Designing a minibinder against a DUF3553 protein from Wohlfahrtiimonas

The target is a DUF3553 domain-containing protein from Wohlfahrtiimonas, possibly represented here by a single domain. Its binding site spans strands and loops near the start of the chain and helices near the end. All structures and effects on binding are computed, and none has been tested by experiment.

Target: MHYKKGDKVKHPKQEAWGIGLVLEDQRDDKVHILFEHAGQKLLSVQFCSPVKVDVDDSHLVMNQPLAERFLSLCPKGVKDPKFMKAVAAYRALSDQAQTELNEVDVRAWLKRGEAQMIIAHLVTLLQSAPKGLIKAPATVIKAIEKGNAHEFATLWCDVVYGNEDEWPEDWTALAELLSELGIHQWSVITSLIALMKPMQWMIVMPKALESIAPLFGMTLHLKDDLALSDYDAALALAAKVKLNAQSEGIELYDMIDIAVYIGLCAKA

Starting binder, 82 residues: MRRKLEPMSYSNKVMARALVKDFYEINGRDDYTEEELQSILERLYEDFSSVDDILDYAREEFGGPDGPYVLLMKYLEEIENE

The binder's first helix runs from target Trp167, past Leu235 and Leu243, to target Trp17. Each trial alters the parent, meaning the best design so far, and is compared with it.

The first trial is F23W+E25N+L55F. Binder Phe23 has no steady contact, Glu25 rests on target Trp17, and Leu55 grazes target Leu243 and Gln246. The variant is a poorer predicted binder. Trp23 finds no partner and Phe55 packs against Leu243, while the shorter Asn25 only brushes Gln14 and Trp17. Reduced cover of the tryptophan may contribute, though the changes cannot be separated.

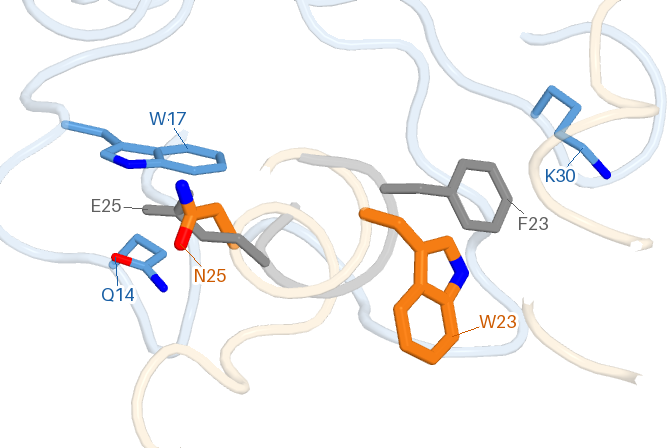
E25N and F23W near target Gln14, Trp17 and Lys30, with old side chains gray, new ones orange and target residues blue. These views use one predicted model apiece and draw its polar contacts as dashes; the text follows the consensus of the predictions, so the two can differ.

In E25R+D30Q+P65L, the binder residues replaced are Glu25 on target Trp17, Asp30 in a salt bridge with target Lys13, and Pro65 against target Lys30. This is a far poorer predicted binder, with no reliable placement on the target. Removing two acids and adding an arginine plausibly suits this lysine-rich region badly.

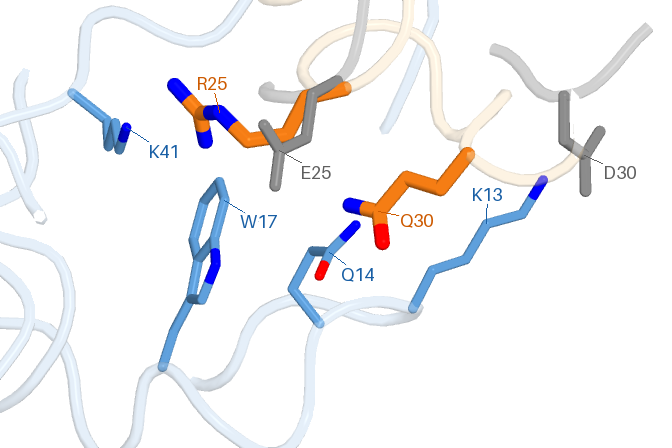
E25R and D30Q, overlaid on the parent's pose, near target Lys13, Gln14, Trp17 and Lys41.

D22E lengthens a binder acid that bridges target Lys41 and Lys240. The result is a better predicted binder and becomes the parent. Glu22 keeps both salt bridges, although binder Asp30 loses its bridge to Lys13. The extra methylene may let the carboxylate reach the lysines more comfortably.

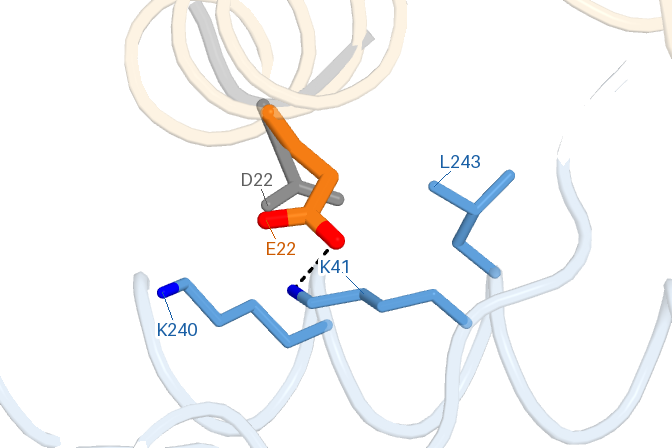
D22E with target Lys41, Lys240 and Leu243.

Next comes S11N+S50N+D52E. Binder Ser11 hydrogen-bonds to the backbone of target Gln200 and touches Trp201 and Leu235, Ser50 has no lasting contact, and Asp52 pairs with target Lys242. A far poorer predicted binder results. Asn11 keeps the packing without the hydrogen bond, Asn50 remains free, and binder Tyr10 loses contact with Trp201. Glu52 retains its bridge but lies close to target Glu251. Crowding at position 11 and charge repulsion at 52 are both possible causes.

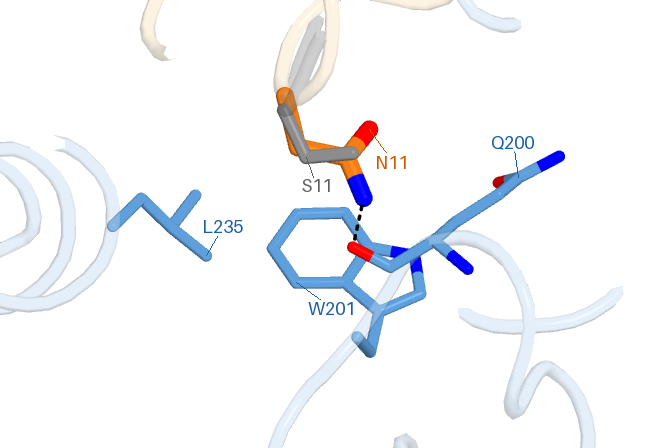
S11N with target Gln200, Trp201 and Leu235.

E22Y+E25D replaces the binder's glutamate between target Lys41 and Lys240 and shortens the one on target Trp17. The variant is a far poorer predicted binder, and its position is uncertain. Tyrosine cannot form salt bridges, which is a likely cost, but Asp25 may share responsibility.

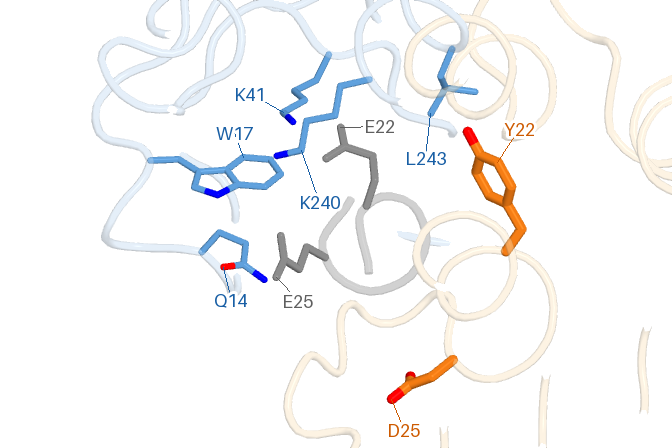
E22Y and E25D, overlaid on the parent's pose, near target Trp17, Lys41 and Lys240.

E22D+D30P restores the original acid at that lysine pair and replaces binder Asp30, now only grazing target Lys13 and Gln14. It gives a poorer predicted binder. Asp22 bridges Lys41 alone, Pro30 rests on Gln14, and binder Asp66 loses a bridge to target Lys30. This fits an advantage for glutamate's reach, although the proline may also matter.

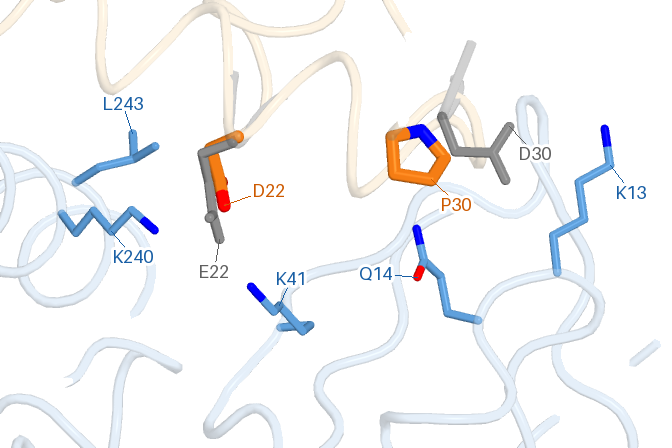
E22D and D30P near target Lys13, Gln14, Lys41 and Lys240.

Y10E changes a binder tyrosine that lies against target Trp167, Pro168, Trp201, Leu228 and Asp232, hydrogen-bonding to Asp232 and, through its backbone, to Glu164. The product is a far poorer predicted binder, for which no dependable pose emerges. Glutamate probably fails both by removing a ring from a largely nonpolar pocket and by bringing negative charge near two acids.

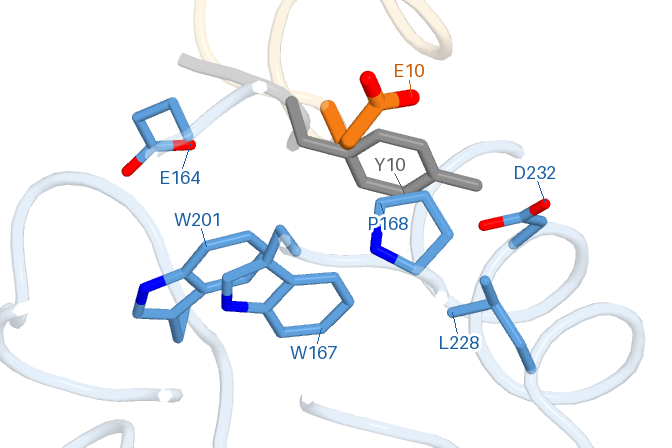
Y10E, overlaid on the parent's pose, among target Glu164, Trp167, Pro168, Leu228 and Asp232.

V70D alters a residue in the binder's fourth helix that only brushes target Phe47. This too is a poorer predicted binder. Asp70 makes no steady contact, so the interface offers little explanation, though aspartate may be a less comfortable fit within the helix.

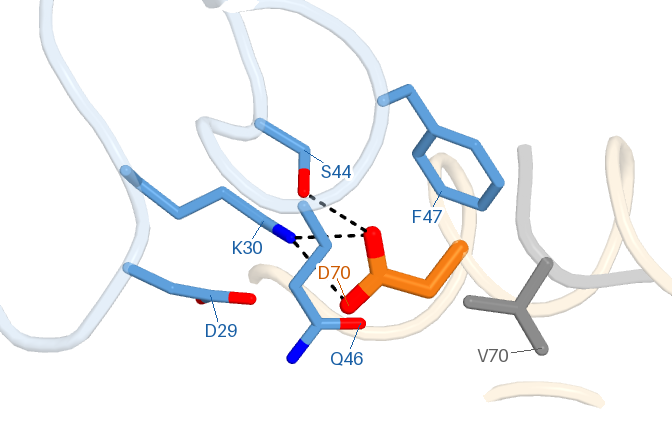
V70D, with the parent overlaid on the variant's pose, near target Asp29, Lys30 and Phe47.

In E22A+L55E, the binder gives up Glu22, paired with target Lys41 and Lys240, and Leu55, lightly touching target Lys242 and Gln246. The outcome is a far poorer predicted binder that cannot be placed with confidence. Alanine leaves the lysines without their partner, while a charge at 55 may separately disturb packing.

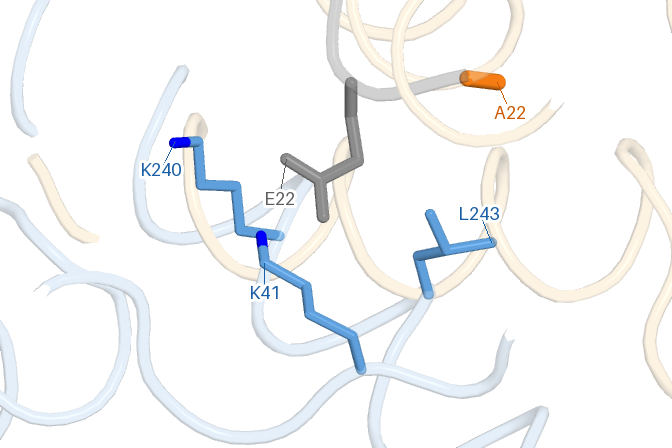
E22A, overlaid on the parent's pose, with target Lys41, Lys240 and Leu243.

S11I+Y69N replaces binder Ser11, bonded to the target Gln200 backbone, and Tyr69, which lies on target Phe47. The pair yields a poorer predicted binder. Ile11 touches target Gln200, Trp201, Tyr231 and Leu235, and Asn69 still meets Phe47, but binder Tyr10 loses Pro168 and binder Leu19 loses Ala239. The branched isoleucine may nudge the first helix out of place, and the missing ring at 69 could also count.

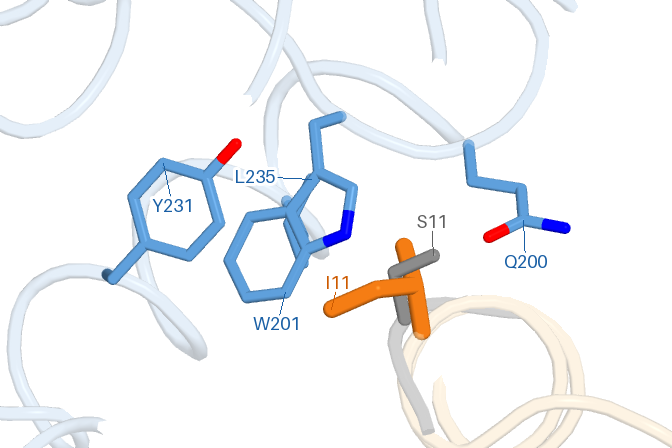
S11I with target Gln200, Trp201, Tyr231 and Leu235.

The next trial is I26V+S50T+D66F. Binder Ile26 packs against target Lys41 and Leu43, with a backbone hydrogen bond to His11, while Ser50 is free. Binder Asp66 bridges target Lys30, hydrogen-bonds to Ser44 and touches Phe47, but sits near Asp29. The combination is a better predicted binder and is carried forward. Val26 preserves the old contacts, Thr50 reaches target Met199, and Phe66 spreads over Lys30, Leu42, Leu43, Ser44 and Phe47. Binder Asn12 also gains a hydrogen bond to the Met199 backbone. Added nonpolar packing and relief from repulsion may explain the gain, but no change is isolated.

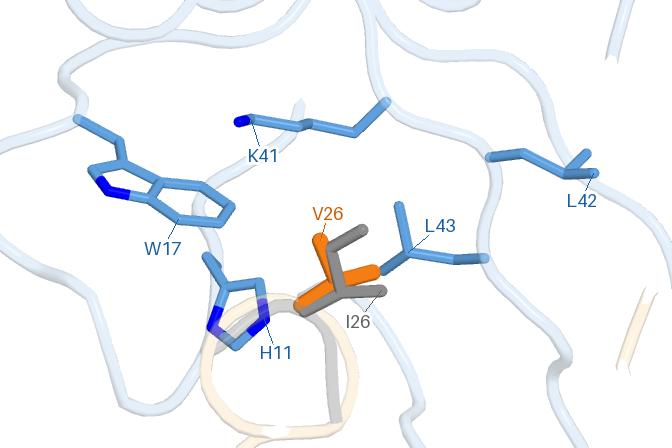
I26V with target His11, Trp17, Lys41 and Leu43.

S11A+E25I removes the hydroxyl that binder Ser11 offers to target Gln200 and replaces Glu25, which lies on target Trp17 with a backbone hydrogen bond to Gln14. Again the variant is a better predicted binder, and it takes over as parent. Ala11 packs against Gln200, Ile25 covers Gln14 and Trp17, and binder Asn27 and Gly28 gain hydrogen bonds to the Ser44 backbone and Lys13, respectively. Serine's hydrogen bond thus appears dispensable, and isoleucine plausibly suits the tryptophan surface, though either change could supply the benefit.

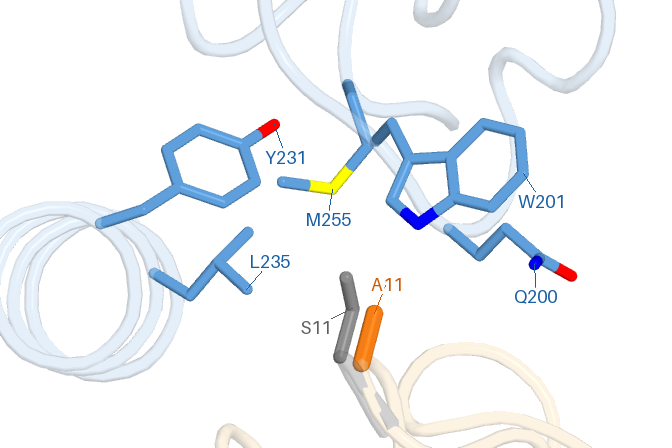
S11A with target Gln200, Trp201, Leu235 and Met255.

E22Y+L76E exchanges the binder's acid at target Lys41 and Lys240, together with a leucine resting on target Phe47. This makes a far poorer predicted binder. The pose shifts, with Tyr22 against target Leu60, Val61 and Leu243 and Glu76 lacking a partner, while binder Ile25 and Val26 lose their hold on Trp17 and His11, respectively. Losing the salt bridges probably helps dislodge the helix, as may losing the leucine.

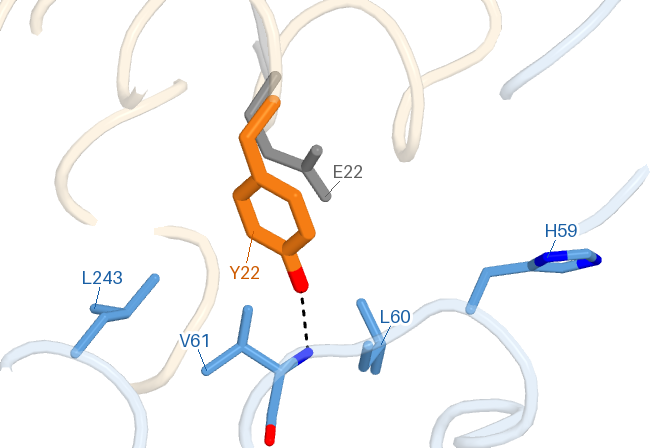
E22Y, with the parent overlaid on the variant's pose, near target Leu60, Val61 and Leu243.

A11F enlarges the binder alanine that sits against target Gln200. The variant is a far poorer predicted binder. Phe11 reaches target Trp167, Gln200 and Trp201, but binder Tyr10 loses packing on Asp232, Asn12 its bond to Met199, and Met15 its contact with Leu235. The ring seems too large, gaining contacts at its neighbors' expense, in keeping with the asparagine and isoleucine variants.

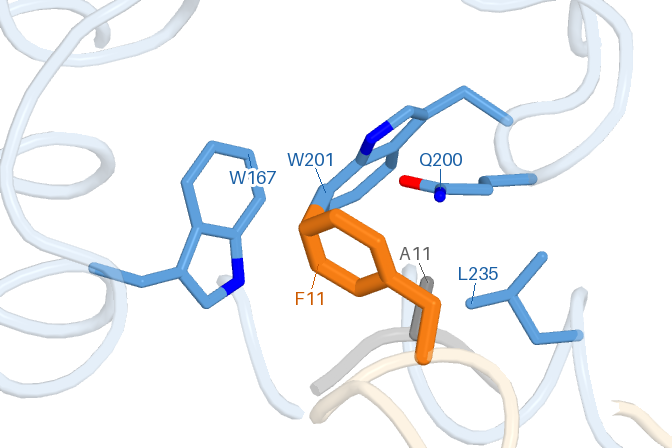
A11F with target Trp167, Gln200, Trp201 and Leu235.

The best design therefore carries S11A+D22E+E25I+I26V+S50T+D66F. It has a confidently modeled interface and is a far better predicted binder than the starting design.

Final binder: MRRKLEPMSYANKVMARALVKEFYIVNGRDDYTEEELQSILERLYEDFSTVDDILDYAREEFGGPFGPYVLLMKYLEEIENE

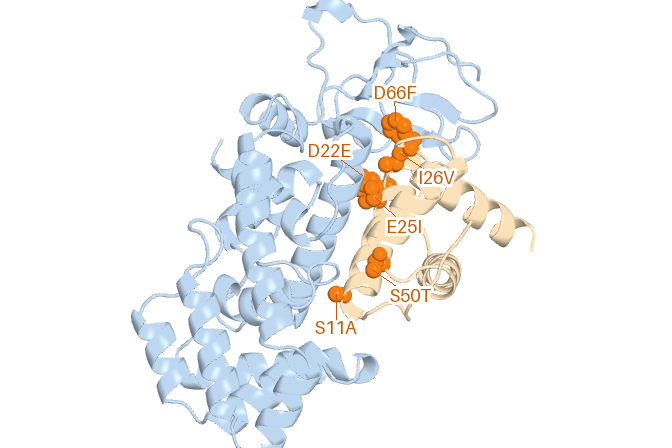
The final complex, with the target pale blue, the binder pale orange and side chains that differ from the start as orange spheres.

The predictions favor an interface carried by the binder's first helix, with tyrosine at position 10 in the pocket by target Trp167, a small residue at 11, and glutamate at 22 between target Lys41 and Lys240. Binder Met15 and Leu19, never varied, supply nonpolar packing around target Leu235, Ala239 and Leu243. With less certainty, because the changes came in groups, the models favor isoleucine at 25 on target Trp17, valine at 26 by Leu43, threonine at 50, and phenylalanine at 66 against the strand bearing Leu42. They disfavor an acid at 10 or 70, bulk at 11, and loss of the negative charge at 22.